The target is a DUF4296 domain-containing protein from unclassified Pelagibacteraceae, or possibly one domain of it: MRKIFLLILVFFYNNLFAYNEDEIICVATYELAIDFFIQMKDEKTSQDIFLRKQELLNKYEEGHFPSEDIEFMRTEIHYAWSNNFDFLPPILENCIKNVK

The starting binder is a nanobody (VHH): EVQLVESGGGLVEAGGSLRLSCVASGLTFSDYGMAWFRQVPGQEREFVSHIYRAGVLKYYADSVKGRFTISRDNAKNAMYLQMNELKPDDTAVYYCAARRWTRRHSRDPDSYRFWGQGTQVTVSS

A model of the two together, with the target as the first chain:
């Protein structure tokens, strides 16, 4: 009974930690978009996107942020983006509408 | 038991089209990233395409970009590969594969936990 309970806690903890690929993709996308709108001198849009990013990150306890996953995902998006300049807007739109 | 089952393979002339399907059972499909790989006997599996769980972010090998389109329907537990402008070099066994999020490149076959049995695609010249 106690061994099963400990296994359940480990699985539950890991799931709380890790697993929403959509959130990782969207935080990385928001970071890229913030940089873009800062360069365009659109402070209002960059601030709105920053707040959306923070709302997603609030699901994680401090110290359990998936910062390495987010950094890796920025690299994947950048690599995929090298041949498609229209790549960012569809992902950003999906994040704003469908990922909370 | 997790099962991934491919279908839609066959013989087609160069320049033709095929549509592959992969139907999954025994897992929560919408939690998984999905990919197509292909293999010619005596060679290692080659990455073809990956689709992330939401169906928006996609990645293609350079050799198929512009000709192949990956898609998924999470309500049907299915993934698809539309293959257009087929070439003899596309001849292979095509496998679907599934993984949960990991910090490994989507083109890395070792990052995928579940694999289908494969479907043969043969493109005649």
């Amino acid at each position: 009974m106690r061994k099963i309970f400990l296994l359940i806690l480990v699985f539950f903890y890991n799931n709380l930690f890790a697993y929403n690929e959509d959130e990782i993709i969207c935080v990385a996308t928001y970071e890229l978009a913030i940089d873009f709108f800062i360069q365009m001198k659109d402070e209002k849009t960059s601030q709105d996107i920053f707040l959306r990013k923070q709302e997603l990150l609030n699901k994680y306890e401090e110290g359990h942020f998936p910062s390495e996953d987010i950094e890796f995902m920025r690299t994947e998006i950048h690599y995929a983006w090298s041949n498609n300049f229209d790549f960012l807007p569809p992902i950003l739109e999906n994040c704003i509408k469908n990922v909370k | 038991e997790v099962q991934l089952v491919e279908s839609g393979g066959g013989l087609v002339e160069a320049g033709g089209s095929l549509r592959l399907s992969c139907v999954a059972s025994g897992l929560t499909f919408s939690d998984y990233g999905m990919a197509w790989f292909r293999q010619v006997p005596g060679q290692e599996r080659e990455f073809v395409s990956h689709i992330y769980r939401a169906g928006v972010l996609k990645y293609y090998a350079d050799s198929v970009k512009g000709r192949f389109t990956i898609s998924r329907d999470n309500a049907k537990n299915a993934m698809y590969l539309q293959m257009n402008e087929l070439k003899p070099d596309d001849t292979a066994v095509y496998y679907c594969a599934a993984r949960r999020w990991t910090r490994r490149h989507s083109r890395d076959p070792d990052s995928y936990r579940f694999w289908g049995q494969g479907t043969q695609v043969t493109v005649s010249s």

Residues are numbered sequentially along each chain, not by an antibody scheme. Every structure and outcome here is computed, and none has been measured.

The site is mostly helical and mixes acidic target residues (Glu21, Asp22, Glu68, Asp69, Glu76) with nonpolar and aromatic ones. From the binder's CDR2 loop, Tyr52 rests on target Glu21, Ile25 and Met73, and Arg53 lies against Glu21 and Asp22. Binder Val56 and Leu57 cover the area around target Ile91, while binder Tyr59 meets Tyr79 and Ala80. From CDR3, Trp101, Arg103 and His105 gather around target Phe72 and make polar contacts with the nearby acids. This design is the first running best.

## Mutant 1: Trp101Gly

Trp101Gly is disfavored by the calculation. The tryptophan lies across target Glu21, Ile24, Asp69, Phe72 and Met73 and hydrogen-bonds to Asp69. With glycine, the binder cannot be placed reliably, probably because no side chain remains to cover that patch.

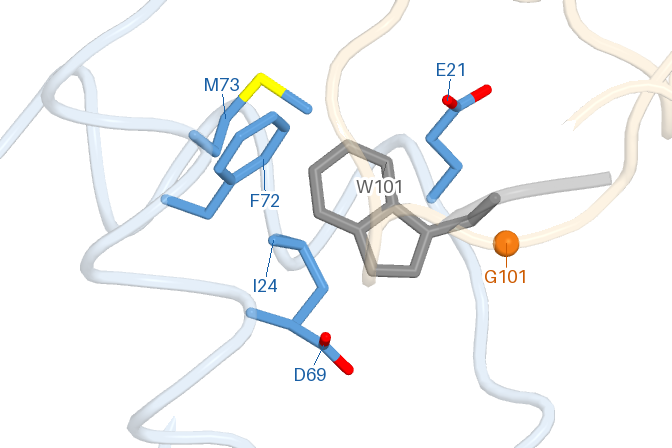
Trp101Gly beside target Glu21, Ile24, Asp69, Phe72 and Met73, with the old side chain gray, the new residue orange and target residues blue. Each close-up shows one of several predicted models, with close polar atoms joined by dashes; a bond that most other predictions lack is treated as absent in the text.

## Mutant 2: Arg100Gly/Trp101Phe

With Arg100Gly/Trp101Phe, predicted binding is weaker. Binder Arg100 has no consistent target contact, whereas Trp101 has a broad footprint. The mutant's pose is uncertain, so the cost could come from the smaller ring, a loop loosened by glycine, or both.

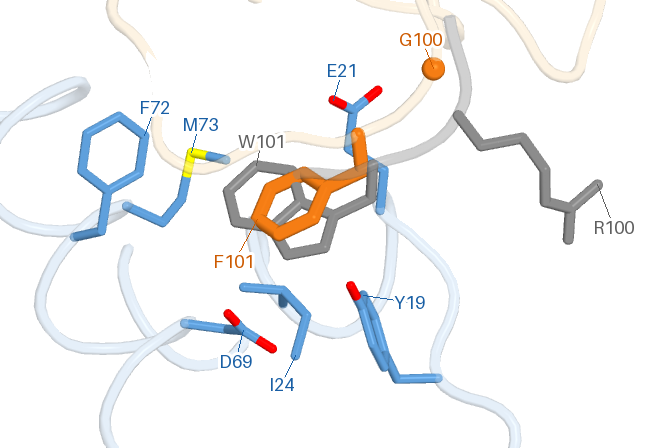
Arg100Gly/Trp101Phe, with target residues including Ile24, Asp69 and Phe72.

## Mutant 3: Tyr52Arg/Trp101His

Tyr52Arg/Trp101His comes out behind in the prediction. Both original rings touch target Glu21 and Met73, and both replacements are more polar. Poorer nonpolar packing is plausible, but there is no dependable complex to show it or to separate the edits.

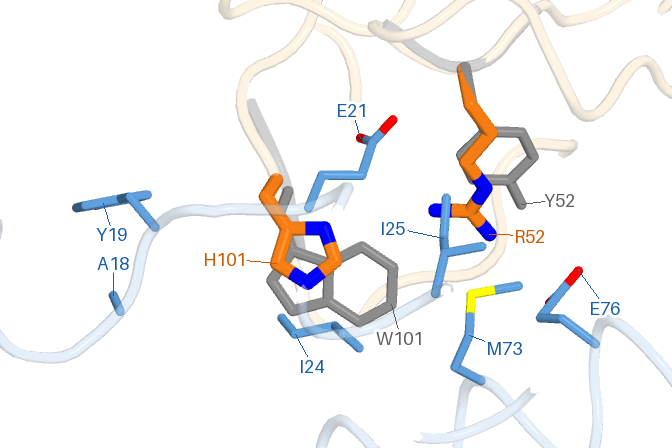
Tyr52Arg/Trp101His laid onto the earlier pose, near target Glu21, Ile24, Ile25 and Met73.

## Mutant 4: Arg104Phe

The predicted effect of Arg104Phe is negative. The arginine only grazes target Phe72, and the mutant has no trustworthy pose. So slight a contact does not explain the loss.

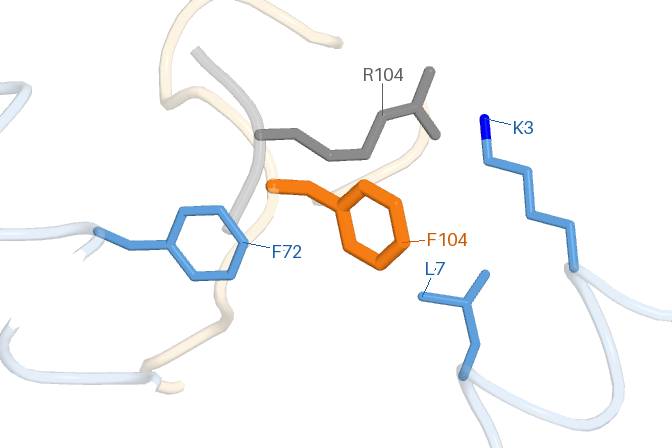
Arg104Phe with target Lys3, Leu7 and Phe72.

## Mutant 5: Tyr59Ala

Tyr59Ala is favored by the calculation and becomes the running best. Alanine still meets target Tyr79 and Ala80, so that contact needs no ring. Elsewhere, binder Lys65 gains a hydrogen bond to target Ser82, while binder Trp101 loses its bond to Asp69. The smaller side chain may let the framework settle differently against the target.

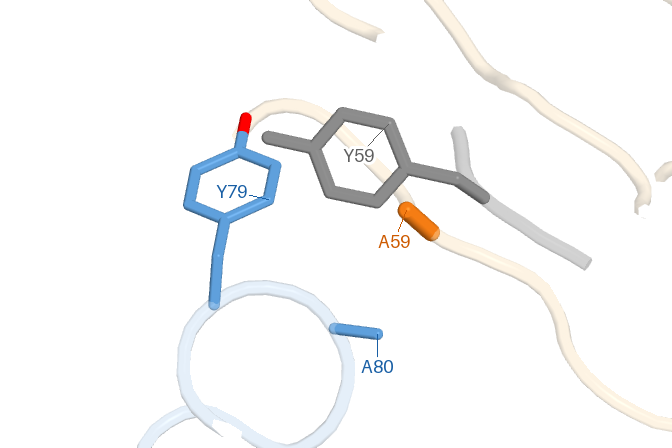
Tyr59Ala beside target Tyr79 and Ala80.

## Mutant 6: Trp101Gly/His105Gly

The modelled interaction gets much weaker with Trp101Gly/His105Gly. Along with the tryptophan's packing, this removes a histidine that touches target Phe72 and hydrogen-bonds to Glu76. No reliable pose emerges. Trp101Gly already costs something alone in mutant 1, and the share of His105Gly is unknown.

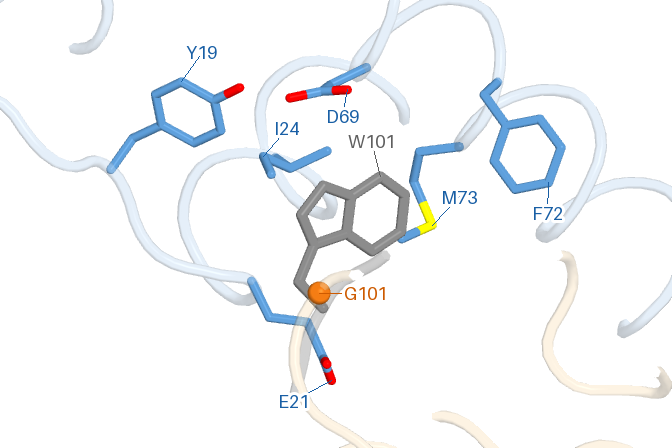
The Trp101Gly edit laid onto the earlier pose, near target Ile24, Asp69, Phe72 and Met73.

## Mutant 7: Ser106His

Ser106His comes out far behind in the prediction. In the running best, the serine hydrogen-bonds to target Glu76 through both backbone and side chain. A bulky ring probably cannot reproduce that close arrangement, though the mutant's placement is too uncertain to confirm this.

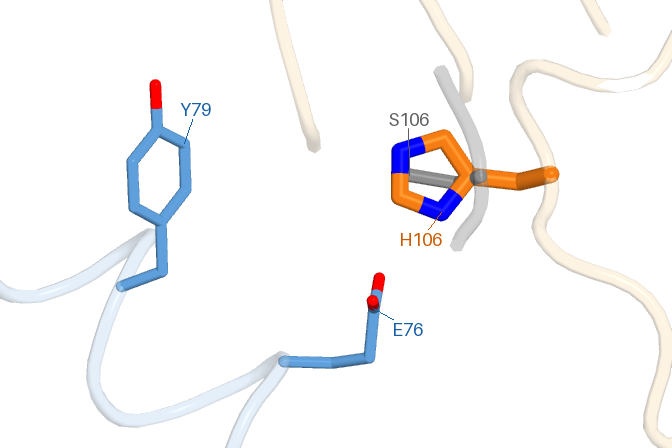
Ser106His beside target Glu76 and Tyr79.

## Mutant 8: Arg53Tyr/Ala59Glu

For Arg53Tyr/Ala59Glu, predicted binding is much weaker. Binder Arg53 forms a salt bridge with target Asp22, and binder Ala59 sits against Tyr79 and Ala80. The mutant yields no convincing complex. Together the edits remove a positive charge and add a negative one, which likely suits this acidic site poorly.

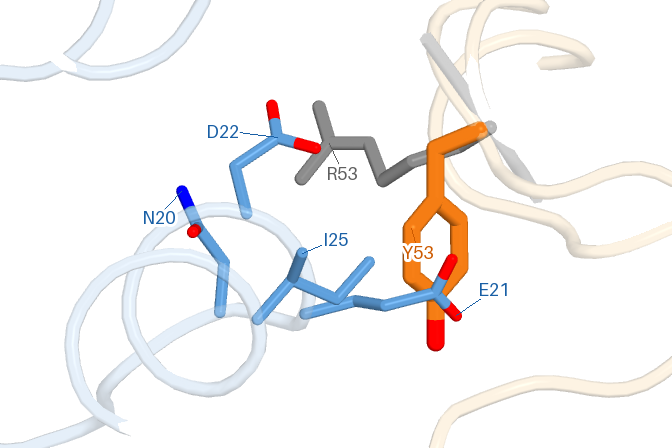
The Arg53Tyr edit laid onto the earlier pose, near target Asn20, Glu21, Asp22 and Ile25.

## Mutant 9: Tyr52Asp/Arg107Thr

Tyr52Asp/Arg107Thr comes out about level in the prediction and is not carried forward. Aspartate keeps the tyrosine's contact with target Ile25, but loses Met73 and a hydrogen bond to Glu76, and sits near the like charges of Glu21 and Asp22. Threonine touches target Tyr79 as the arginine does. Binder Arg53 and Leu57 also lose contacts, so the interface changes do not explain the tie.

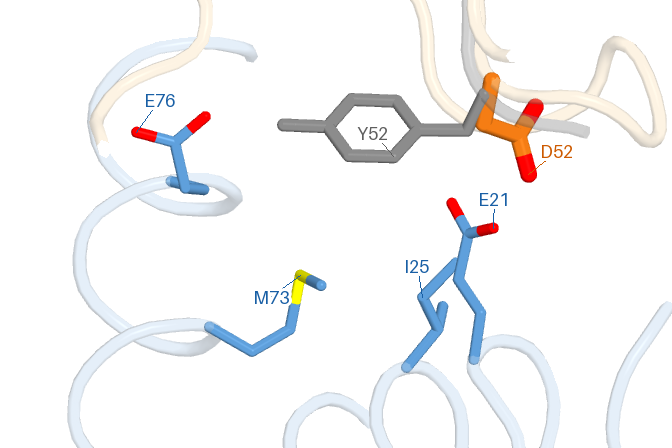
The Tyr52Asp edit with target Glu21, Ile25, Met73 and Glu76.

## Mutant 10: Tyr52Trp/His105Pro

With Tyr52Trp/His105Pro the modelled interaction gets stronger, and both edits join the running best. Tryptophan keeps the contacts with target Glu21, Ile25 and Met73, and leans on Glu76 where tyrosine makes a hydrogen bond. Proline stays against target Phe72 but gives up the histidine's hold on Glu76. A broader ring or a stiffer CDR3 may outweigh the lost hydrogen bonds, but neither edit is tested alone.

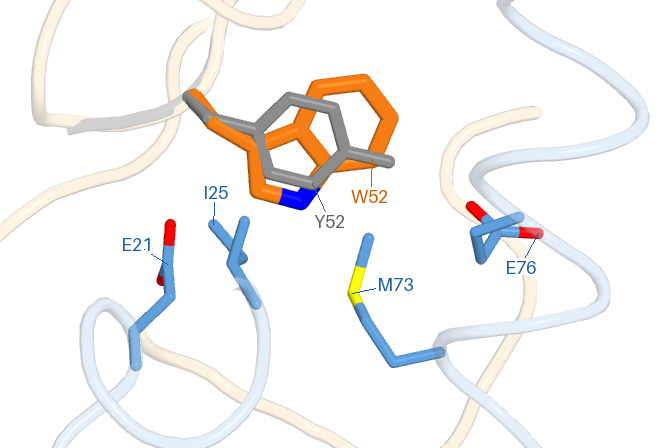
The Tyr52Trp edit with target Glu21, Ile25, Met73 and Glu76.

## Mutant 11: Pro105Asp/Arg107Tyr

Pro105Asp/Arg107Tyr is strongly disfavored by the calculation. In the running best, binder Pro105 touches target Phe72, while binder Arg107 lies on Tyr79 and now forms a salt bridge with Glu76. The mutant cannot be positioned with confidence. Adding an acid and removing a base near target Glu76 is a plausible cause.

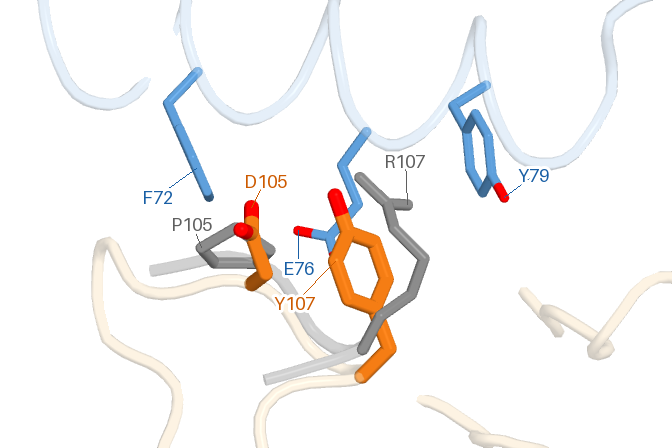
Pro105Asp/Arg107Tyr beside target Phe72, Glu76 and Tyr79.

## Mutant 12: Pro105Leu/Arg107Asn

Pro105Leu/Arg107Asn has a large negative predicted effect. Leucine reaches target Phe72 and Glu76, but asparagine keeps neither the arginine's salt bridge nor its Tyr79 contact. Binder Phe47 and Ala59 also come off target Tyr79, and binder Trp52 off Met73. This suggests that the pair disturbs the fit well beyond CDR3.

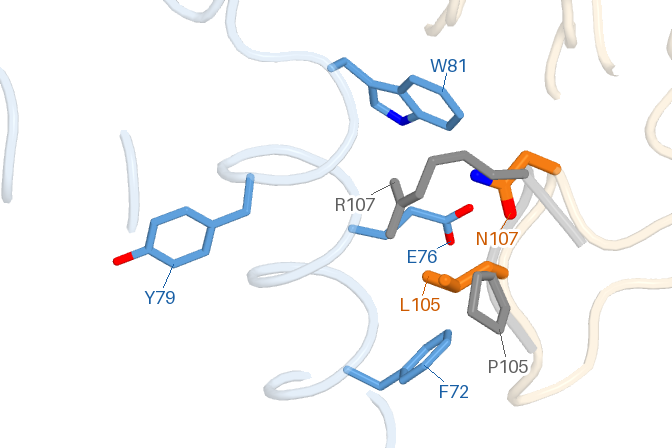
Pro105Leu/Arg107Asn with target Phe72, Glu76, Tyr79 and Trp81.

## Mutant 13: Leu57Phe/Pro105His

Predicted binding is far weaker for Leu57Phe/Pro105His. Phenylalanine keeps the leucine's contact with target Ile91 but trades Ile25 for Ile77 and Ala80. Histidine recovers its hydrogen bond to target Glu76, and binder Arg107 gains one to Tyr79. However, the same packing by binder Phe47, Trp52 and Ala59 disappears as in mutant 12, and the new bonds apparently do not compensate.

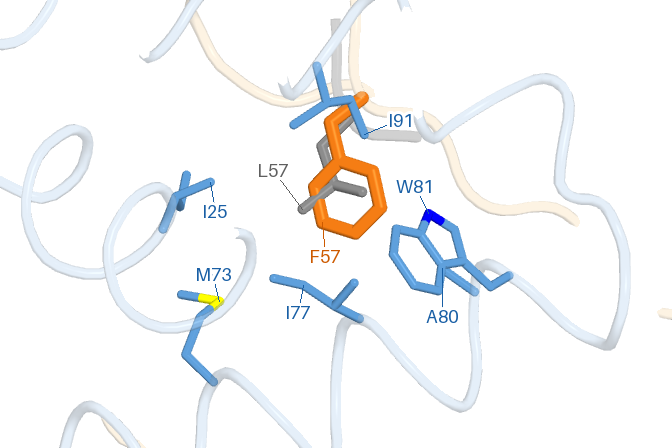
The Leu57Phe edit among target Ile25, Ile77, Ala80 and Ile91.

## Mutant 14: Leu57Phe/Arg104His

Leu57Phe/Arg104His falls far behind in the prediction. The ring again shifts toward target Ile77 and Ala80, while histidine, like arginine, only brushes Phe72. Binder Trp52 loses target Met73 and Glu76, and binder Arg53 no longer rests on Asp22. Two large losses sharing Leu57Phe suggest that the ring displaces CDR2, although each includes another edit.

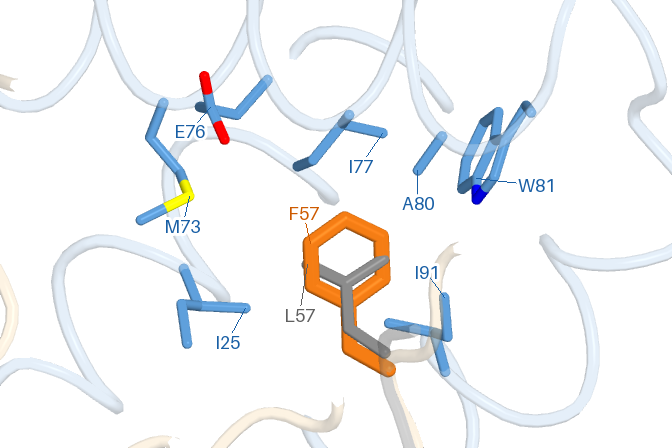
The Leu57Phe edit with target Ile25, Met73, Glu76, Ile77, Ala80 and Ile91.

## Mutant 15: Trp101Phe

Trp101Phe leaves predicted binding about unchanged, and the running best stays. Phenylalanine retains target Glu21, Ile24, Asp69 and Met73 but not Phe72. Binder Pro105 also leaves Phe72, and binder Trp52 leaves Met73. The smaller ring seems to cover enough of the patch, which glycine cannot do.

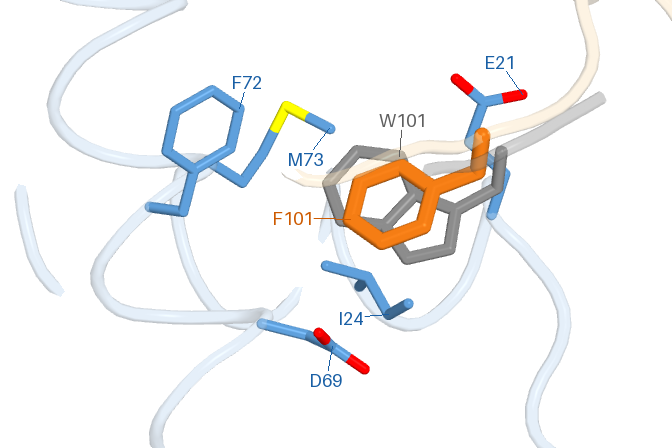
Trp101Phe beside target Glu21, Ile24, Asp69, Phe72 and Met73.

## Mutant 16: Ala54Leu/Ser106Arg

The calculation heavily disfavors Ala54Leu/Ser106Arg. Binder Ala54 only skims target Asp22 and Asn94, whereas binder Ser106 hydrogen-bonds to Glu76. No dependable pose results, despite the added positive charge. Crowding at position 106 would fit mutant 7, but the leucine may contribute too.

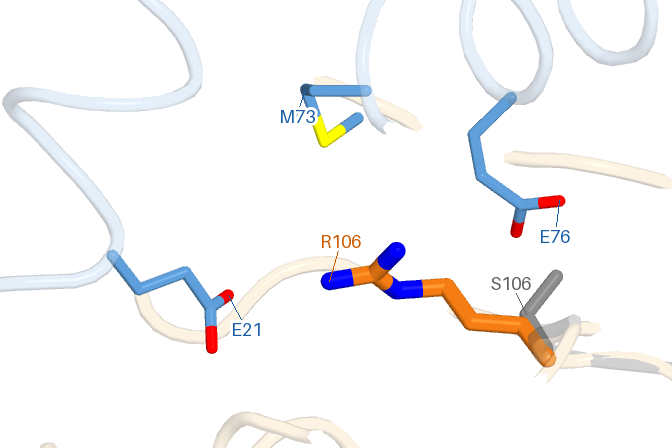
The Ser106Arg edit laid onto the earlier pose, near target Glu21, Met73 and Glu76.

## Mutant 17: Trp101Gly/Arg103Gly

Under Trp101Gly/Arg103Gly, the modelled interaction gets far weaker. Binder Arg103 lies against target Phe72 and forms salt bridges with Glu68 and Asp69, beside the patch under the tryptophan. Removing both side chains probably strips CDR3 of much of its grip, and the binder's placement becomes uncertain.

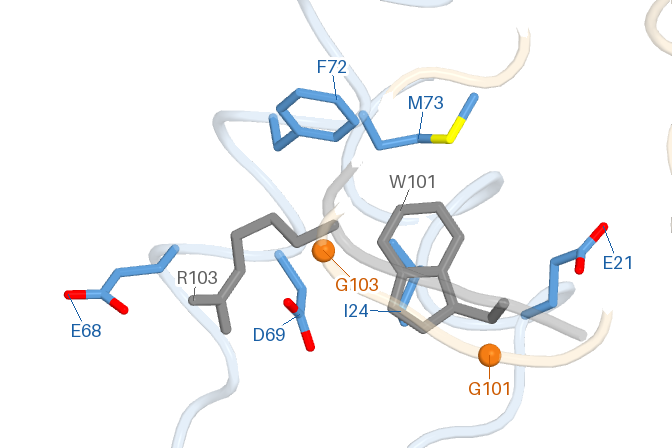
Trp101Gly/Arg103Gly laid onto the earlier pose, near target Ile24, Glu68, Asp69 and Phe72.

## Mutant 18: Ala54Asn/Trp101Phe

Ala54Asn/Trp101Phe comes out ahead in the prediction and becomes the running best. The contacts kept and lost in mutant 15 recur. Asparagine lightly touches target Ile25 as well as the alanine's neighbors Asp22 and Asn94. Elsewhere, binder Leu57 gains target Ile77, and binder Arg99 forms a salt bridge with Glu76. Since Trp101Phe alone is neutral on the same background, the gain points to Ala54Asn, at least alongside Phe101. Its own contacts are faint, so it may act indirectly.

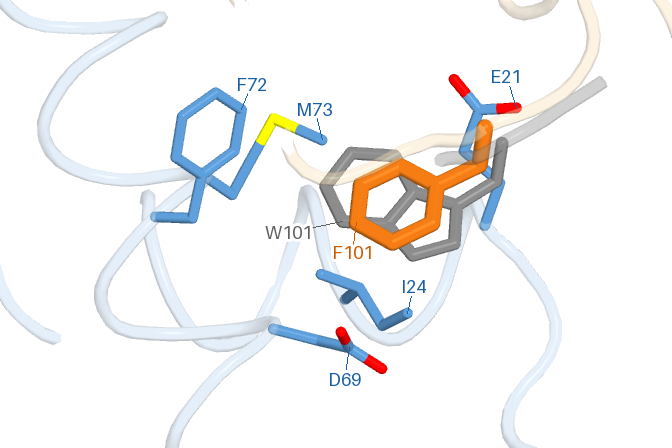
The Trp101Phe edit with target Glu21, Ile24, Asp69, Phe72 and Met73.

## What the target asks of a binder

The best design overall is mutant 18, which carries Tyr52Trp/Ala54Asn/Tyr59Ala/Trp101Phe/His105Pro. It comes out far ahead of the start in the prediction, with a confidently modelled interface.

Its sequence is: EVQLVESGGGLVEAGGSLRLSCVASGLTFSDYGMAWFRQVPGQEREFVSHIWRNGVLKAYADSVKGRFTISRDNAKNAMYLQMNELKPDDTAVYYCAARRFTRRPSRDPDSYRFWGQGTQVTVSS

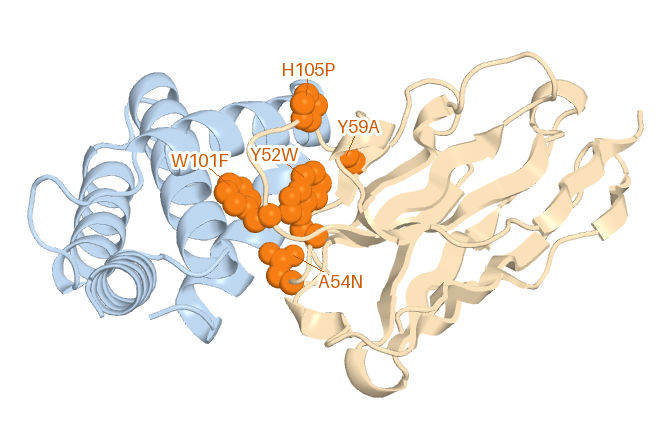
The whole final complex, with the target pale blue, the binder pale orange and the side chains that differ from the start as orange spheres.

The predictions favor a binder that meets the target's acids with positive charges and hydrogen-bond donors. Binder Arg53 pairs with target Asp22, Arg103 with target Glu68 and Asp69, and Arg99 with target Glu76, which the binder's small Ser106 also holds through backbone and side chain.

They also favor nonpolar cover of suitable size. Binder position 101 takes an aromatic ring, tryptophan or phenylalanine, over target Ile24 and Met73. Binder Val56 and Leu57 cover the area around target Ile91. Alanine is preferred to tyrosine at binder position 59, where it joins Phe47, Tyr60 and Arg107 around target Tyr79. In the binder's loops, Trp52 and Pro105 are favored as a pair, and Asn54 is favored at the edge of the interface.

The predictions argue against glycine at binder position 101, bulk at 106 and phenylalanine at 104. With less certainty, because the edits come in pairs, they also disfavor phenylalanine at 57 and adding an acid while removing an arginine, although Tyr52Asp/Arg107Thr is tolerated. An extra hydrogen bond does not appear worth having when it comes with lost packing elsewhere.